Q: How can a binder cover exposed hydrophobic side chains when polar and charged groups lie all around them? That is the problem at this site on trafficking protein particle complex subunit 2-like protein.

The target sequence is: MTKINFVSLISRDDKPLYIQLFDVGDALGKDDANRFLKYNFLSHMALDVFLLPMSLNLREQQQPQSHDGILLLFIQDEVMVYGMETNNGLKIVVGVGEGEPLLADLKEVFSKLYKVYLRQICNPFTDLEKGEDVLQTKRFDSGVKAIVDAFPAKPVAP

The starting design, an 88-residue minibinder, is: GLSPGQMSRRERRELEEGLRRRLREFQAQAGDLALELRRLYRRYFESGGDPRIRRRIRAVERKFRRVLERFGRNPRFAIRELERYVRQ

A: It has to match each patch with suitable chemistry. The target's helices present Phe36, Leu37, Phe41 and Met45 among polar residues such as Asn40 and His44, and the binder meets the site mainly with its first and third helices. All structures and binding outcomes here are computed, and none is measured.

Q: Is predicted binding to the target worse or better with Arg73Leu in the starting design?

A: Far better. In the loop before the binder's third helix, Arg73 lies against the target's Asn40, Phe41 and His44 and hydrogen bonds to Asn40, including its backbone. Leucine touches the same residues without those bonds. A plausible inference is that arginine's charge is costly to shield from water here, and its hydrogen bonds do not repay that cost. Contacts also shift elsewhere: the binder's Asn74 gains a backbone hydrogen bond to the target's His44, while the binder's Arg80 loses its salt bridge. This design becomes the current lead.

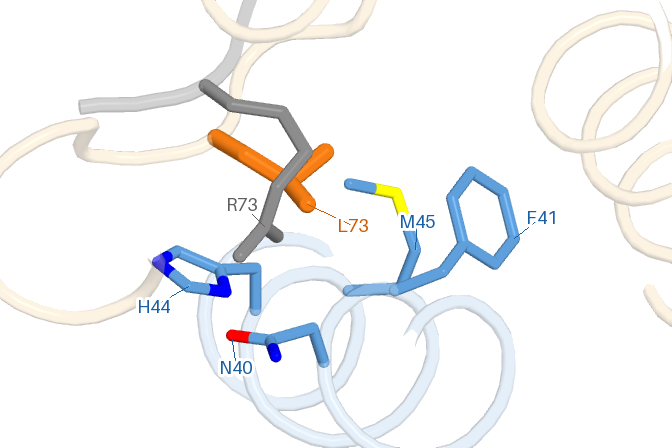
Arg73Leu is shown with the old side chain in gray, the new one in orange, and the target's Asn40, Phe41, His44 and Met45 in blue. Dashes in these pictures mark polar contacts in a single prediction; the text goes by what most predictions agree on, which may be fewer bonds.

Q: Is the Gly18His variant expected to bind less well than the current lead?

A: No, about as well. Neither residue makes a lasting contact with the target from this spot in the first helix. The binder's Leu35 and Arg38 lose some contacts, without evident cost. Gly18 stays.

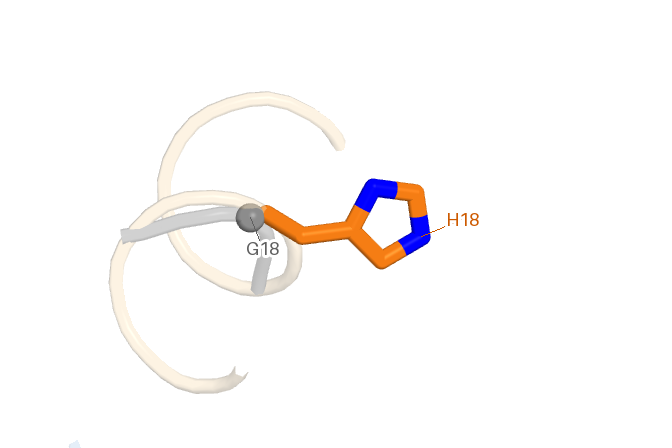
Gly18His is shown with no target residue near enough to draw.

Q: How do Arg38Met and Ala78Val together alter the way the binder recognises the target?

A: Predicted recognition improves. In the first helix, Arg38 hydrogen bonds to the target's backbone at Gly25 and Ala27 and touches its Ala33. Methionine instead settles against the target's Leu28, Asp32, Ala33 and Phe36. In the third helix, Ala78 only grazes the target's Phe36 and Asn40, whereas valine rests against Phe36.

Both replacements bring nonpolar surface to the same aromatic ring, which may explain the gain, but neither can be credited alone. Both join Leu73 in the current lead.

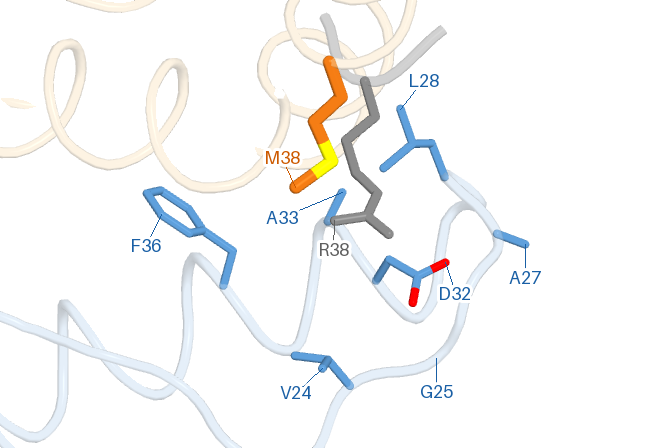
Arg38Met is shown among target residues including Gly25, Ala27, Leu28, Asp32, Ala33 and Phe36.

Q: Is modelled binding worse or better with Arg24Glu?

A: Neither; it is about the same. Arg24, in the first helix, forms a salt bridge with the target's Asp77, and glutamate finds no steady partner. Exposed ion pairs often contribute little because water solvates the separated charges well, and that may apply here. The current lead keeps Arg24.

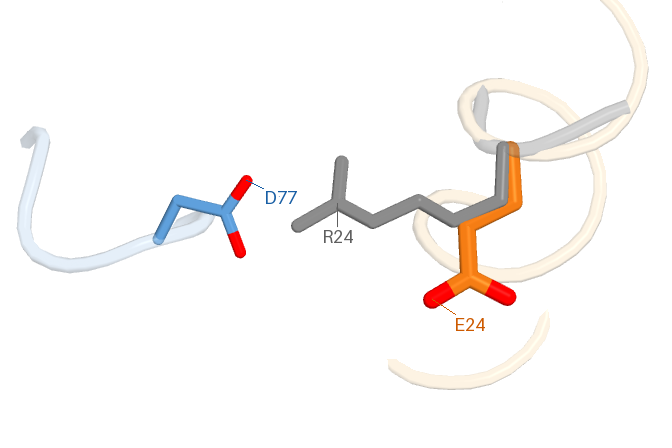
Arg24Glu is shown beside the target's Asp77.

Q: Does the Gln27Val variant bind less well than the current lead in the predictions?

A: No, about as well. Gln27, in the first helix, touches the target's Asn34 and hydrogen bonds to its backbone. Valine keeps the contact but has no polar group for the bond, which suggests that the bond is dispensable. The replacement is not carried forward.

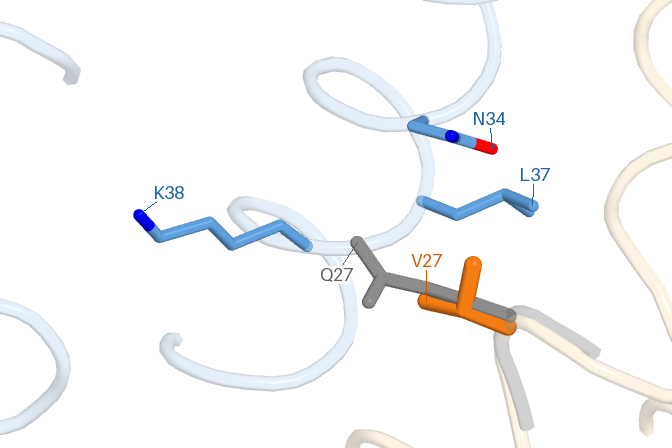
Gln27Val is shown with the target's Asn34, Leu37 and Lys38.

Q: How does Arg80Glu alter recognition of the target?

A: Computed recognition is essentially unchanged. In the current lead, Arg80 on the third helix again pairs with the target's Asp133 and leans on its Gln136. Glutamate loses both contacts, so this salt bridge to a target loop also seems to add little. Arg80 remains.

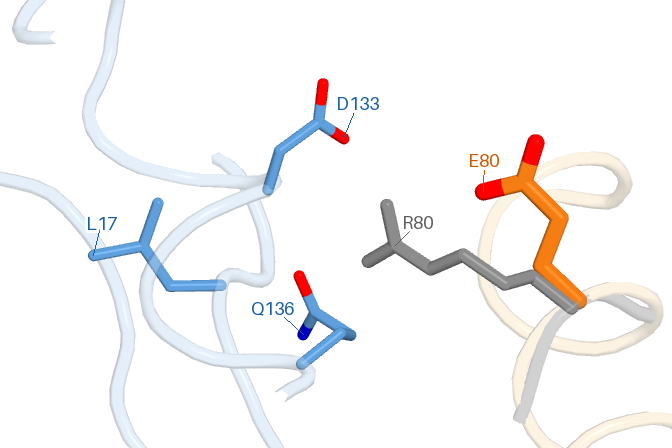
Arg80Glu is shown near the target's Leu17, Asp133 and Gln136.

Q: Is binding expected to be worse or better with Leu35Ile and Arg42Tyr?

A: Neither. Both sit in the first helix, facing a target loop. Leu35 touches the target's Gly29 and Lys30, while isoleucine reaches only Lys30. Tyrosine takes over Arg42's contact with the target's Leu28. Elsewhere, the binder's Asp32 loses its salt bridge and its Met38 parts from the target's Phe36. The contacts do not explain why these losses are tolerated. Neither replacement is kept.

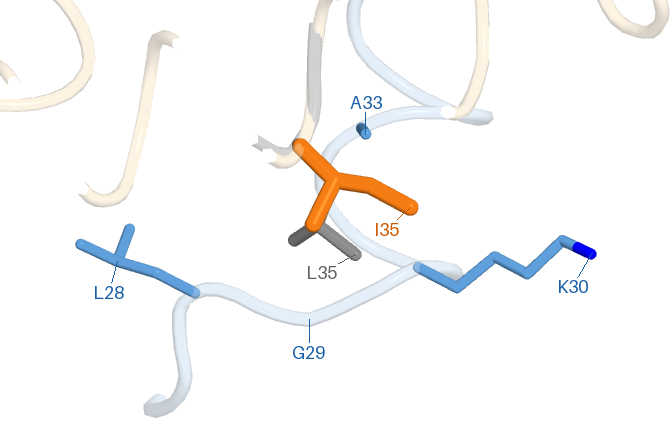
Leu35Ile is shown with the target's Leu28, Gly29, Lys30 and Ala33.

Q: Is the design with Leu19Tyr and Leu73Gln predicted to bind less well than the current lead?

A: No, about equally well. Leu19, in the first helix, lies against the target's Met45 and Phe74; tyrosine keeps Met45 and trades Phe74 for Val49. Gln73 only brushes the target's Asn40, Phe41 and His44, where leucine sits more closely.

Since glutamine is polar but neutral, the earlier gain at position 73 may owe more to removing arginine than to adding leucine. However, the two replacements could also be offsetting each other. The current lead retains both leucines.

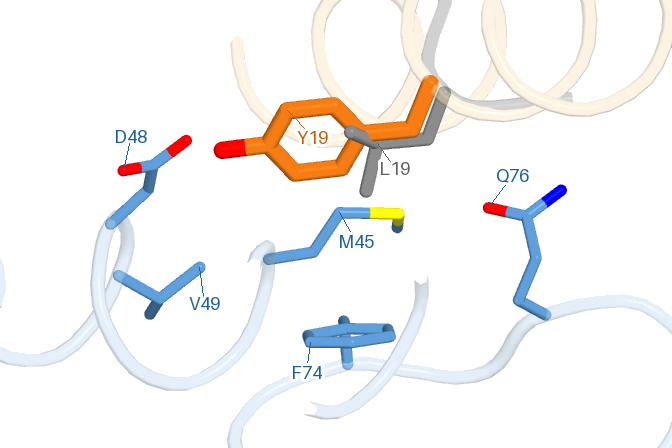
Leu19Tyr is shown with the target's Met45, Asp48, Val49, Phe74 and Gln76.

Q: What do Arg12Asn and Phe26Leu do to the way the binder recognises the target?

A: Modelled recognition stays about the same. Both are in the first helix. Arg12 hydrogen bonds to the backbone of the target's Leu73, while asparagine makes no stable contact. Phe26 spans the target's Leu37 and Phe41, and the smaller leucine reaches only Phe41.

The binder's Glu16 and Arg20 also lose hydrogen bonds to a target strand, although the binder's Pro4 gains a contact with Leu72 on that strand. These hydrogen bonds appear not to be essential. The pair is not adopted.

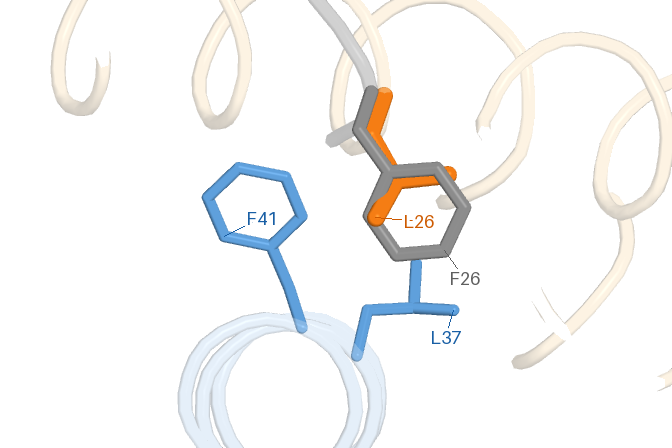
Phe26Leu is shown beside the target's Leu37 and Phe41.

Q: Is predicted binding worse or better with Arg22Met?

A: Neither; it holds about level. Both side chains reach from the first helix to the target's Phe41. Arginine has a hydrocarbon stem beneath its charged tip, and methionine probably supplies a similar surface. Arg22 stays.

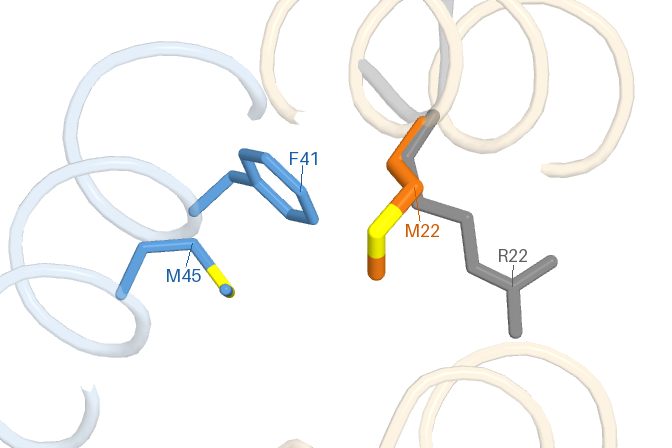
Arg22Met is shown with the target's Phe41 and Met45.

Q: Is the Asp32Ser variant expected to bind less well than the current lead?

A: No, about as well. The binder's Asp32, in the first helix, forms a salt bridge with the target's Lys30. The shorter, neutral serine has no regular contact, so the bridge appears to contribute little. The current lead is unchanged.

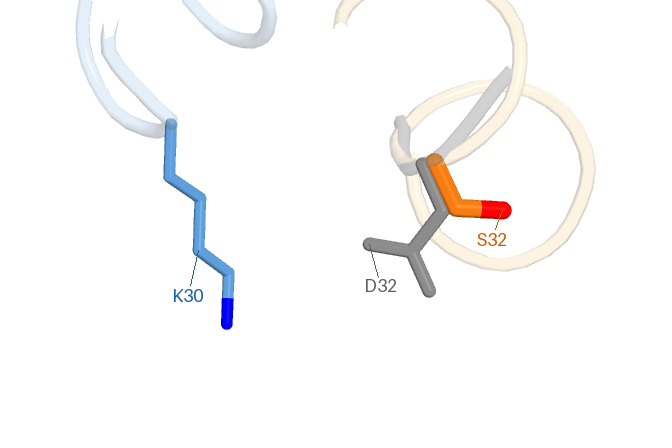
The binder's Asp32Ser replacement is shown near the target's Lys30.

Q: How does Leu19Ile affect recognition?

A: Predicted recognition is much the same. Isoleucine preserves leucine's contacts with the target's Met45 and Phe74 and adds its Gln76. The two isomers seem to cover this hydrophobic patch comparably, despite their different branching. Leu19 is retained.

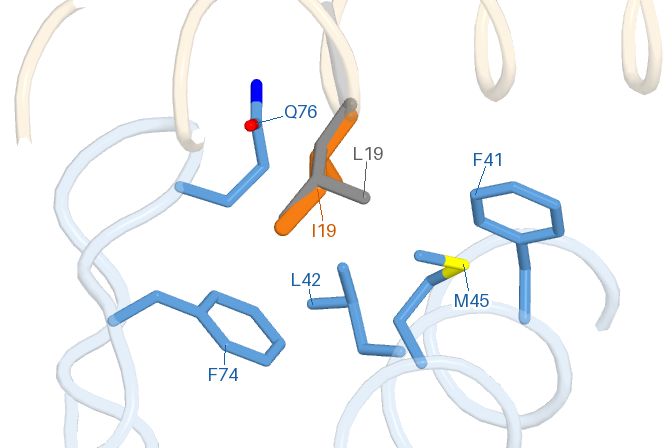
Leu19Ile is shown among the target's Phe41, Leu42, Met45, Phe74 and Gln76.

Q: Is computed binding worse or better with Leu23Gln and Leu35Tyr?

A: Neither. Leu23, in the first helix, touches the target's Lys38 and Phe41; glutamine keeps Phe41 and hydrogen bonds to the target's Gln76. Tyr35 keeps leucine's contacts with the target's Gly29 and Lys30 and extends to Ala33. Meanwhile, the binder's Arg20 loses its backbone hydrogen bond to Gln76, and the binder's Met38 loses touch with the target's Phe36. Gains and losses may cancel, and neither replacement goes forward.

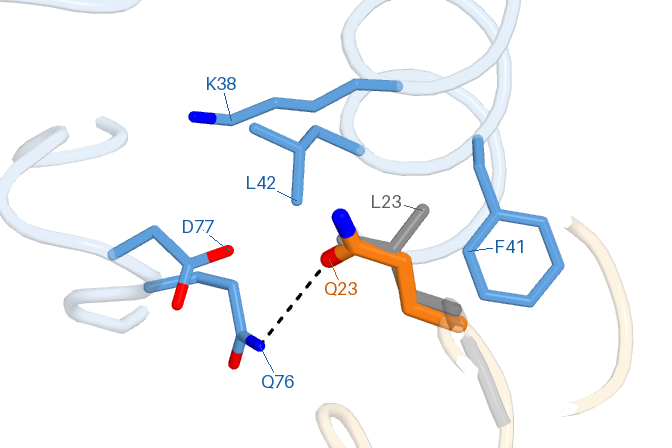
Leu23Gln is shown with the target's Lys38, Phe41, Leu42, Gln76 and Asp77.

Q: Does the Val60Gln variant bind less well than the current lead?

A: No, it is predicted to bind about as well. Position 60 is in the binder's second helix, where neither side chain steadily touches the target, which probably explains the indifference. Val60 remains.

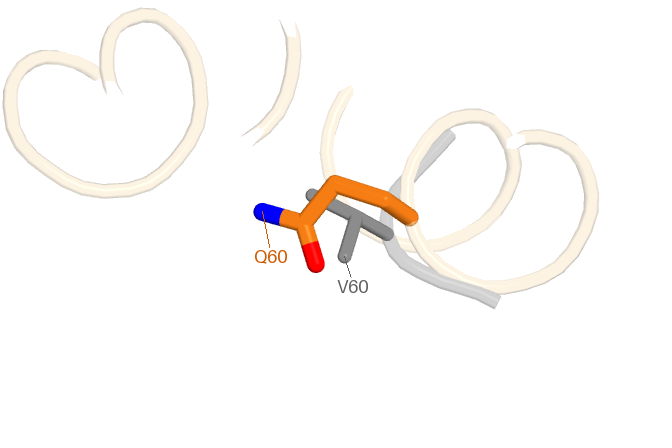
Val60Gln is shown with no target residue within drawing range.

Q: How does Asp32Ile alter the way the binder recognises the target?

A: Modelled recognition is about unchanged. Isoleucine gives up the salt bridge to the target's Lys30 and forms no lasting contact in its place. Since a small polar residue and a hydrophobic one both fare like aspartate, this binder position seems permissive. Aspartate stays.

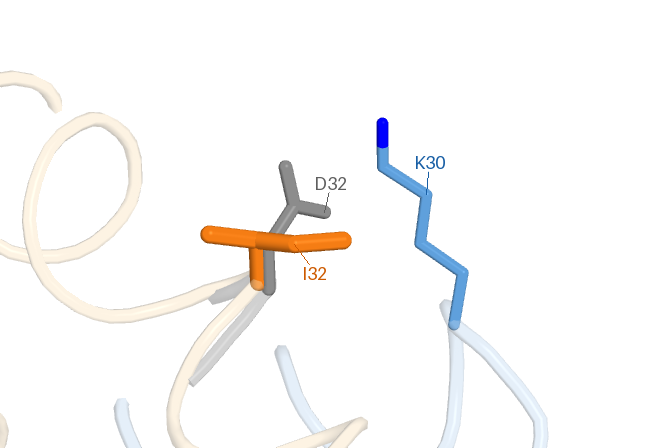
The binder's Asp32Ile replacement is shown beside the target's Lys30.

Q: Which design ranks best overall?

A: The one carrying Arg38Met, Arg73Leu and Ala78Val. It is predicted to bind far better than the start, and its interface is modelled with confidence.

Its sequence is: GLSPGQMSRRERRELEEGLRRRLREFQAQAGDLALELMRLYRRYFESGGDPRIRRRIRAVERKFRRVLERFGLNPRFVIRELERYVRQ

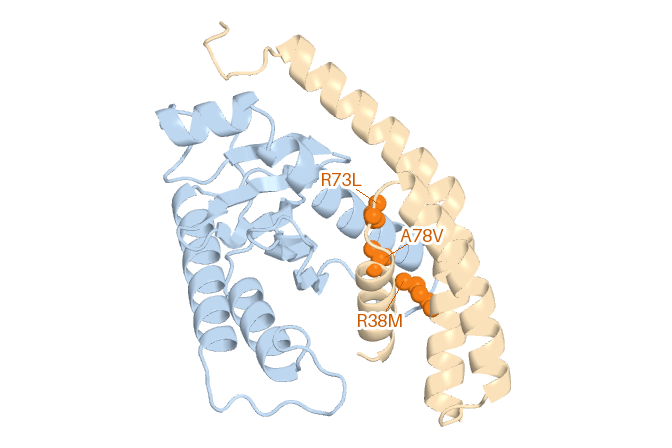
The whole final complex is shown with the target in pale blue, the binder in pale orange, and the side chains that differ from the start as orange spheres.

Q: What does this target want from a binder?

A: The predictions favor uncharged side chains at two patches. The clearest case is binder position 73, where leucine lies against the target's Asn40, Phe41 and His44. The other surrounds the target's Phe36, where the binder's nonpolar Met38 and Val78 are favored as a pair.

The binder's Leu19, Leu23 and Phe26 extend the interface over the target's Leu37, Phe41, Met45 and Phe74, and other side chains that keep part of this packing are tolerated. The binder's Phe77, Leu82 and Tyr85 add aromatic and aliphatic contacts from the third helix, though no replacement tests them.

The predictions argue against arginine at 73 and, less directly, against arginine at 38 combined with alanine at 78. They also give little reason to rely on salt bridges from binder positions 24, 32 or 80, each of which can be lost individually with little change. What they favor is close, neutral packing around the target's Phe36 and Phe41, even at the price of some hydrogen bonds.